# Fitting a minibinder to a TetR-type protein

An arginine stands out from a helix of this target, with a histidine beside it and a patch of hydrophobic side chains nearby. The target is a Croceicoccus protein containing a TetR-type C-terminal domain, and its partner is a 71-residue minibinder. Nothing here comes from an assay: structures and binding effects alike are computed.

Target: MYRYLDHRTADLAPAEAFIVAATRKWVGAVSKRKCPADAVASDFLDRGLMAGVGAFHRILTVLNVRARLRFGFAMEGCPLIAEGEALILSLLQERCSRAVTLQCIFGQEHVAEVCSAAIDDFNAALHVAGMPL

Starting binder: GYEELLEEKKDDSEEARERVLEKLKKKSLKDLVAMAEEVNLRPKSKSPEYLIIVLIFALVTHAHKEDFENV

The predicted pose of the binder on its target:
């Protein structure tokens, strides 16, 4: 599901833009061996998303460590949506194909289920905070 | 302490996540700082909400260590 590929970040809805920006900060911190919590904490606090921060971290760590496929992520400020960012947005929004997509990504049912549950919990937190996708 | 929450966080259920968050919200600032120091965290702020987020990240990381072995 690649409907976001080659789209501009300026075209994203506010919740989508938040997720892309937070993902870039998380990935940037991890790639530099810095604390990803420090990188994203203020963004989550500013939006009342404390209940979703654990699920957010879980989704990204499972993708980073257990995915059989590699996905690109852009640096902060990049005007185009990267492949990994598009994947995350698609997983958050597309319930019907999510299980098949996660099975393809991970190749293990239990990992796909863990990731799917974290996605549901993050969406629930977004809903409560008034930021549904 | 931290170890008790860590065992509880190994459960990936929404209920476990909610219980861990609720328990952290009930901790005093002194307790939150002590927990952060126990696991060698250097948070940029001592606000309770900031410390809770940092601890949640640490708990998720430690409870699911297999997810981080290639990071």
């Amino acid at each position: 599901m690649y409907r976001y590929l080659d789209h501009r970040t300026a075209d994203l809805a506010p919740a989508e833009a938040f997720i892309v920006a937070a993902t870039r900060k998380w990935v940037g911190a991890v790639s530099k061996r810095k604390c990803p919590a420090d990188a994203v904490a203020s963004d989550f606090l500013d939006r009342g998303l404390m209940a979703g921060v654990g699920a957010f971290h879980r989704i990204l760590t499972v993708l980073n460590v257990r995915a059989r496929l590699r996905f690109g992520f852009a640096m902060e400020g990049c005007p185009l949506i990267a492949e990994g960012e598009a994947l995350i947005l698609s997983l958050l929004q597309e319930r019907c194909s999510r299980a098949v997509t996660l099975q393809c990504i991970f190749g293990q049912e239990h990992v796909a289920e863990v990731c799917s549950a974290a996605i549901d919990d993050f969406n629930a937190a977004l809903h409560v905070a008034g930021m549904p996708l | 302490g931290y170890e008790e929450l860590l065992e509880e966080k190994k459960d990936d259920s929404e209920e476990a996540r909610e219980r861990v968050l609720e328990k952290l919200k009930k901790k005093s600032l002194k307790d939150l700082v002590a927990m952060a120091e126990e696991v060698n965290l250097r948070p940029k702020s001592k606000s309770p909400e900031y410390l809770i987020i940092v601890l949640i990240f640490a708990l998720v990381t430690h409870a699911h260590k297999e997810d981080f072995e290639n990071v």

The binder lays its fourth helix across the site, from target Asp38 and Leu45 to His57 and Arg58. Each trial makes replacements in the incumbent, the best binder so far, and is compared with it.

## Trial 1

Q: What consequence does Arg17Trp/Phe57Met have for predicted binding?

A: It becomes weaker. Binder Arg17 forms a salt bridge with target Asp121, whereas Trp17 finds no lasting contact. Met57 keeps the phenylalanine's partners and adds a backbone hydrogen bond to target His57. The lost charge pair is a plausible cause, though neither replacement is tested alone.

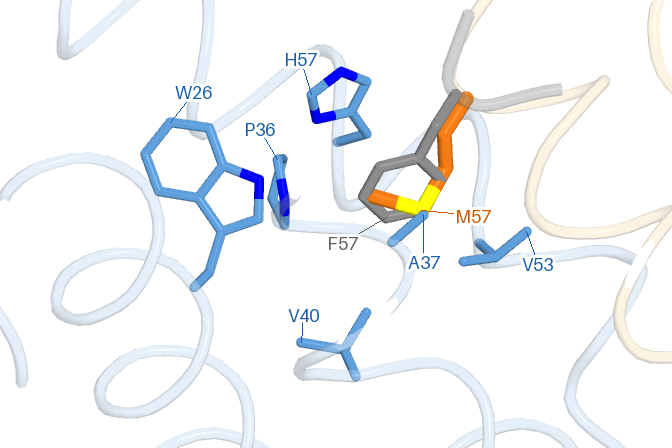
Phe57Met near target Pro36, Ala37 and His57, with the old side chain gray, the new one orange and target residues blue. Dashes in these pictures mark polar contacts in a single prediction; only those that persist from model to model count as bonds in the text.

## Trial 2

Q: Does Ile53Val/Val71Asn gain or lose predicted affinity?

A: It gains, and becomes the incumbent. Like the isoleucine, binder Val53 rests against target Ala41, Leu45 and Val53, while position 71 still just grazes target Val65. These contacts leave the gain unexplained.

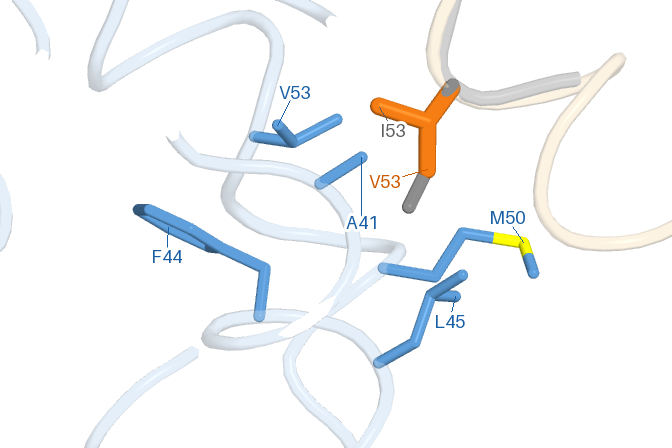
Ile53Val beside target Ala41, Leu45 and Val53.

## Trial 3

Q: Is the modelled effect of Ser47Arg/Phe57Ala enhancing, neutral or detrimental?

A: Enhancing, and both replacements carry forward. Binder Arg47 now brushes target Leu45. Ala57 gives up the phenylalanine's broad hydrophobic contact, touching only target His57. New hydrogen bonds involving backbone atoms link binder Lys44 and Tyr50 to target Asp38, and binder Asp67 to target Arg66. Perhaps removing the ring lets the helix settle closer.

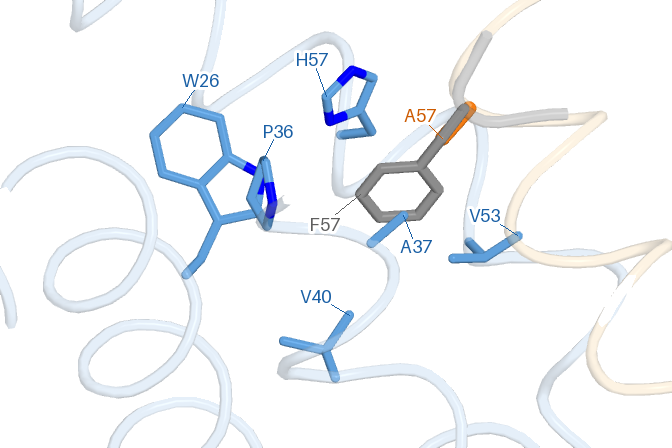
Phe57Ala near target Pro36, Ala37, Val40 and His57.

## Trial 4

Q: Is Tyr50Arg/Val53Lys predicted to bind more strongly or more weakly than the incumbent?

A: Far more weakly, with no reliable placement on the target. Binder Tyr50 hydrogen-bonds to target Asp38 and, with binder Val53, covers target Ala41 and Leu45. Long, charged side chains probably suit this greasy surface poorly.

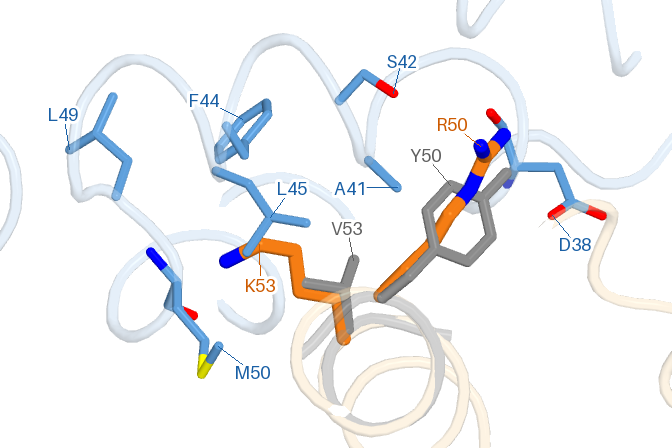
Tyr50Arg/Val53Lys overlaid on the incumbent's pose, near target Asp38, Ala41 and Leu45.

## Trial 5

Q: What does Lys44Ile/Tyr50Met do to predicted binding?

A: It becomes much weaker, and the binder's position is uncertain. Binder Lys44 and Tyr50 both engage target Asp38. The replacements remove a positive charge and a hydrogen-bonding ring beside that acid, and either loss could matter.

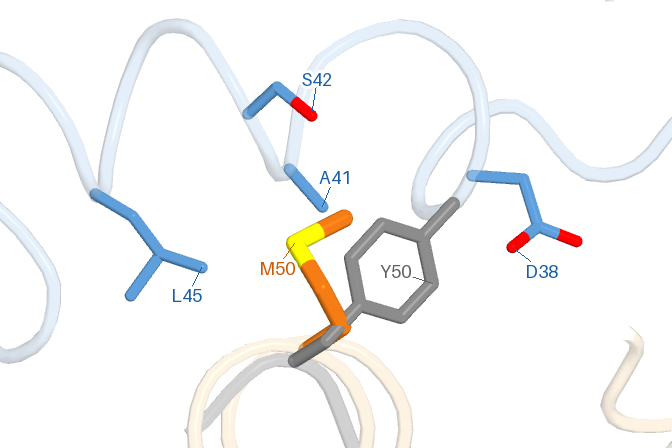
Tyr50Met overlaid on the incumbent's pose, near target Asp38 and Leu45.

## Trial 6

Q: Does Val53Met gain or lose affinity in the model?

A: It loses heavily, leaving no credible complex. Methionine is hydrophobic too, so shape is the likely problem. The space against target Ala41, Leu45 and Val53 seems to prefer β-branched valine or isoleucine to a longer chain.

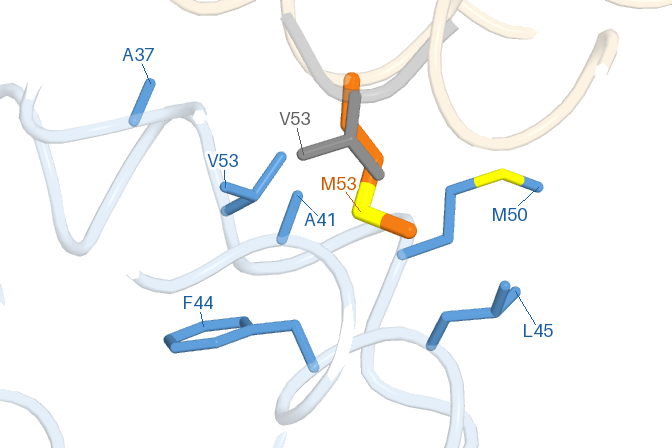
Val53Met among target Ala41, Leu45 and Val53.

## Trial 7

Q: How does the predicted effect of Lys25Gln/Ala57Asn classify?

A: Strongly detrimental, with no dependable pose. Binder Lys25 only skims target Met50, while Ala57 sits against target His57. A polar amide may fit badly there, but the replacements' effects cannot be separated.

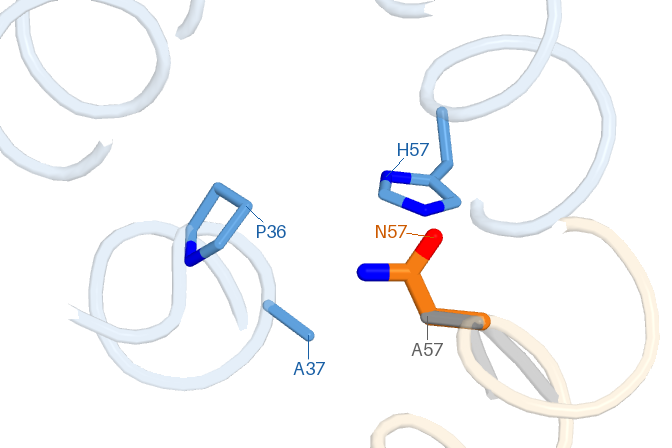
Ala57Asn overlaid on the incumbent's pose, near target Ala37 and His57.

## Trial 8

Q: Which better describes Tyr50Trp in the prediction: a stronger binder or a weaker one?

A: A stronger binder, and the new incumbent. Trp50 loses the tyrosine's hydrogen bond to the backbone of target Asp38 but still bonds to its side chain. It keeps the packing against target Asp38, Ala41 and Leu45 and extends it to Ser42. The indole probably helps by covering more surface while still supplying a donor.

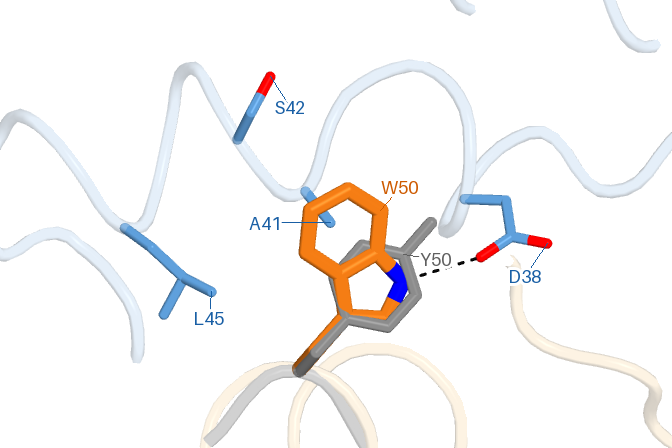
Tyr50Trp against target Asp38, Ala41, Ser42 and Leu45.

## Trial 9

Q: What consequence does Arg42Glu have for modelled binding?

A: Essentially none, so the incumbent stays. This binder loop position has only glancing contact with target Asp38 either way, which may be why it tolerates a charge reversal.

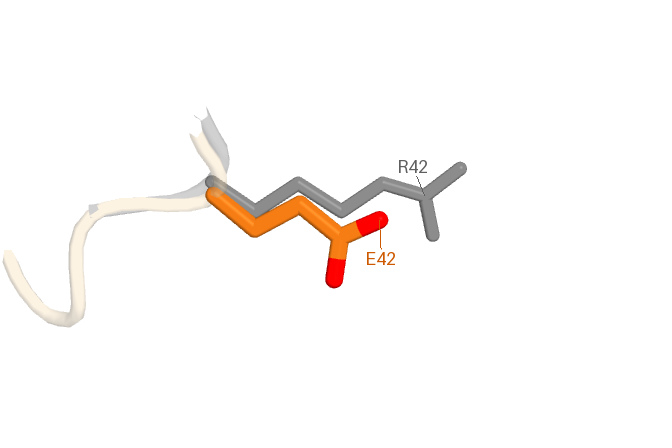
Arg42Glu, with no target residue close enough to draw.

## Trial 10

Q: Is Lys44Leu/Glu49Ser expected to gain or lose affinity?

A: It loses a great deal, and no convincing pose emerges. In the incumbent, binder Lys44 lies against target Asp38, and Glu49 against target Leu45. Leucine removes the charge near the acid and serine shortens the reach. As in trial 5, Lys44 is a suspect but does not change alone.

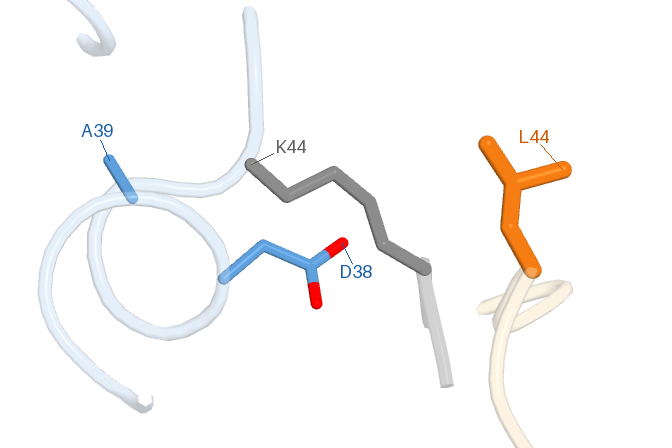
Lys44Leu overlaid on the incumbent's pose, near target Asp38 and Ala39.

## Trial 11

Q: Is Thr61Asn enhancing, neutral or detrimental to predicted affinity?

A: Severely detrimental, with no trustworthy binding mode. Binder Thr61 hydrogen-bonds to target His57. Asparagine can form hydrogen bonds too, so the hydroxyl's exact reach or threonine's compact shape probably matters.

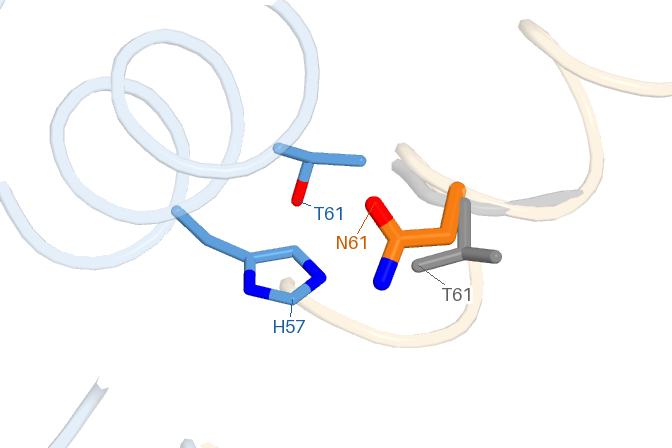
Thr61Asn overlaid on the incumbent's pose, near target His57 and Thr61.

## Trial 12

Q: Is Pro43His/Asn71Leu modelled as a stronger binder or a weaker one?

A: A far weaker one, without a reliable pose. Binder Pro43 merely brushes target Asp38, as Asn71 does target Arg66 and Gln108. Such light contacts do not explain the drop, though proline may brace the loop carrying binder Lys44.

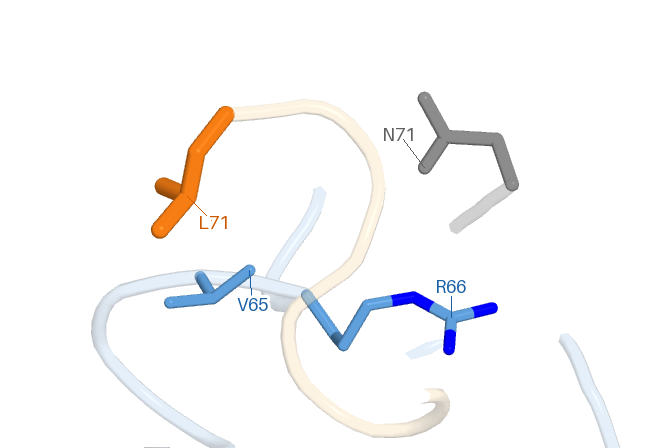
Asn71Leu overlaid on the incumbent's pose, near target Val65 and Arg66.

## Trial 13

Q: How does Ala57Glu/Thr61Ala affect predicted binding?

A: It becomes much weaker, with no clear docking position. Both binder positions meet target His57. Glutamate brings bulk and charge to a close contact, and alanine removes the hydrogen-bonding hydroxyl. Either could be responsible.

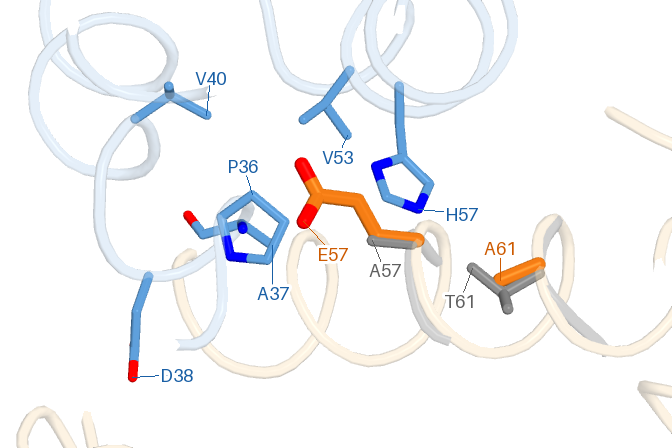
Ala57Glu/Thr61Ala overlaid on the incumbent's pose, near target Ala37 and His57.

## Trial 14

Q: Does Arg47Ala/Glu66Arg gain or lose computed affinity?

A: It loses sharply, and its placement is doubtful. Binder Arg47 and Glu66 lie at the interface's fringe, by target Leu45 and Arg66 respectively. Bringing an arginine near another may cause repulsion, but the contacts settle little.

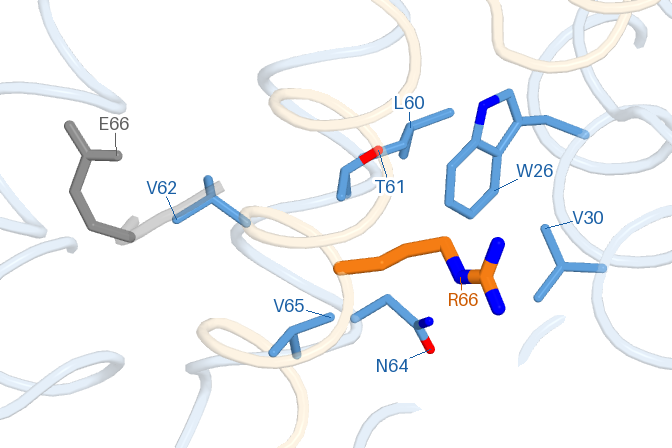
Glu66Arg overlaid on the incumbent's pose, near target Thr61, Val62 and Val65.

## Trial 15

Q: Is the expected effect of Asn71Ala enhancing, neutral or detrimental?

A: About neutral, and Asn71 stays. Both residues just graze target Arg66 and Gln108, so the amide at the binder's tip seems dispensable.

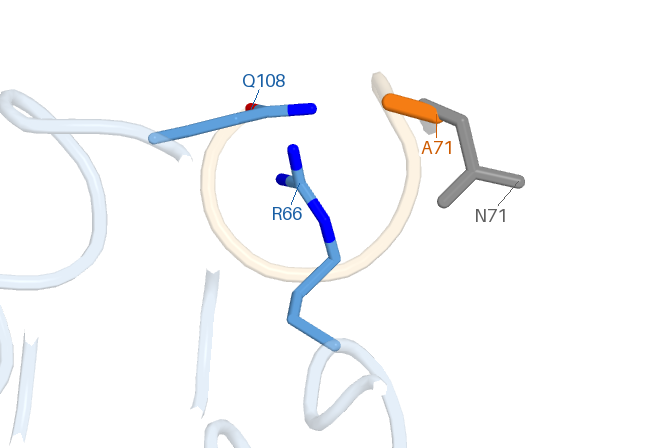
Asn71Ala near target Arg66 and Gln108.

## Trial 16

Q: Should Arg17Tyr/Pro43Asn bind more strongly or more weakly, by prediction?

A: Far more weakly, with no firm pose. Tyrosine cannot reproduce binder Arg17's salt bridge to target Asp121, and asparagine may loosen the binder's loop near target Asp38. This echoes trials 1 and 12 without isolating either position.

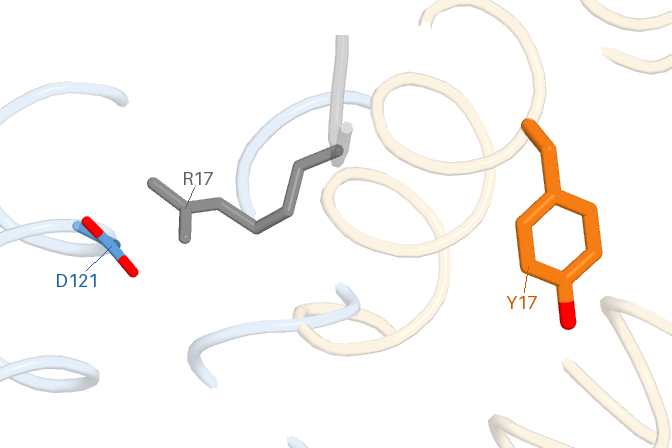
Arg17Tyr overlaid on the incumbent's pose, near target Asp121.

## Trial 17

Q: What consequence does Lys9Met/Lys27Ala have for predicted binding?

A: It becomes stronger, and both replacements are kept. Neither position has a persistent target contact before or after. Elsewhere, binder Lys25 settles against target Met50, while binder His64 loses its hydrogen bond to target Arg58 and binder Arg17 approaches that like charge. These mixed shifts do not account for the gain.

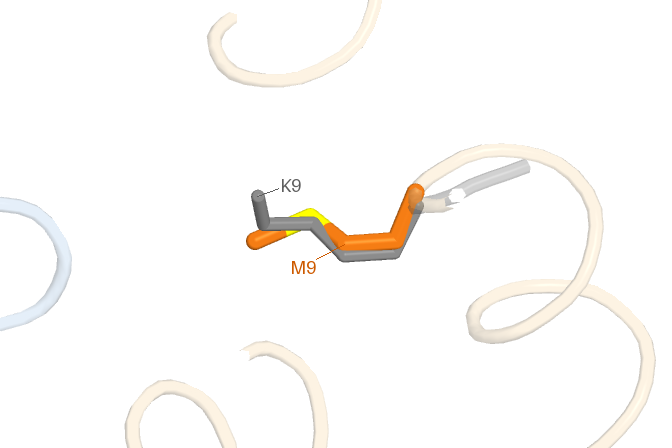
Lys9Met, with no target residue near enough to show.

## Trial 18

Q: Does Ile52Val/Phe68Gln gain or lose affinity in the prediction?

A: It loses a great deal, and the binder adopts a different pose. Binder Ile52 lies against target Met50, and Phe68 against target Arg58, Thr61 and Val62. Neither replacement keeps a stable contact, suggesting that hydrophobic bulk at one or both positions holds the helix in place.

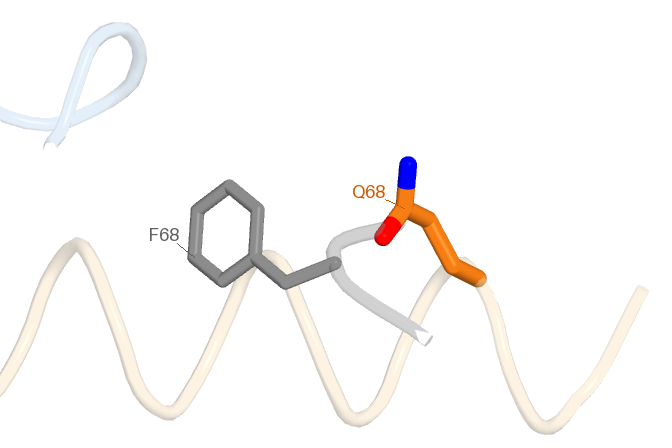
Phe68Gln, with the old binder overlaid on the new pose and no target residue within drawing range.

## What this target wants

The best design comes from trial 17 and carries Lys9Met/Lys27Ala/Ser47Arg/Tyr50Trp/Ile53Val/Phe57Ala/Val71Asn. It is predicted to bind far better than the start, with a confidently modelled interface.

Final binder: GYEELLEEMKDDSEEARERVLEKLKKASLKDLVAMAEEVNLRPKSKRPEWLIVVLIAALVTHAHKEDFENN

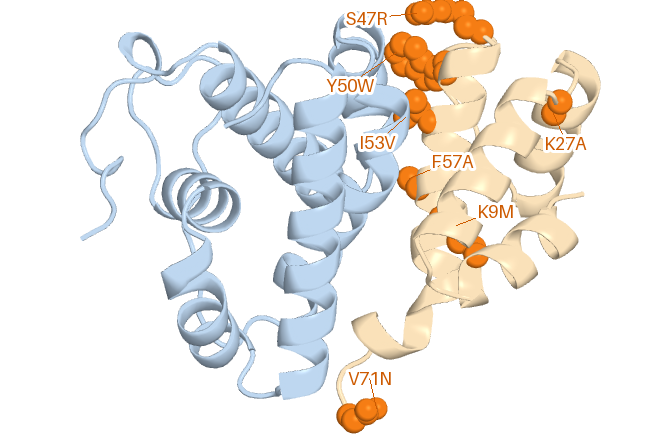
The final complex, with the target pale blue, the binder pale orange and side chains that differ from the start as orange spheres.

The predictions favor a closely fitted fourth helix. Single replacements give the clearest guidance: binder position 50 prefers tryptophan's broad, hydrogen-bonding ring by target Asp38, position 53 a compact β-branched side chain by target Ala41 and Leu45, and position 61 threonine facing target His57.

Paired replacements more tentatively support alanine at binder position 57, hydrophobic bulk at 52 and 68, proline at 43, and positive charges at 17 and 44 near target Asp121 and Asp38. Binder Asp12 and Asp67, never varied, form salt bridges with target Arg58.

Binder positions 42 and 71 allow some freedom. The predictions argue against long or charged side chains at 53, polar ones at 57, and giving up the ring at 50 or the hydroxyl at 61.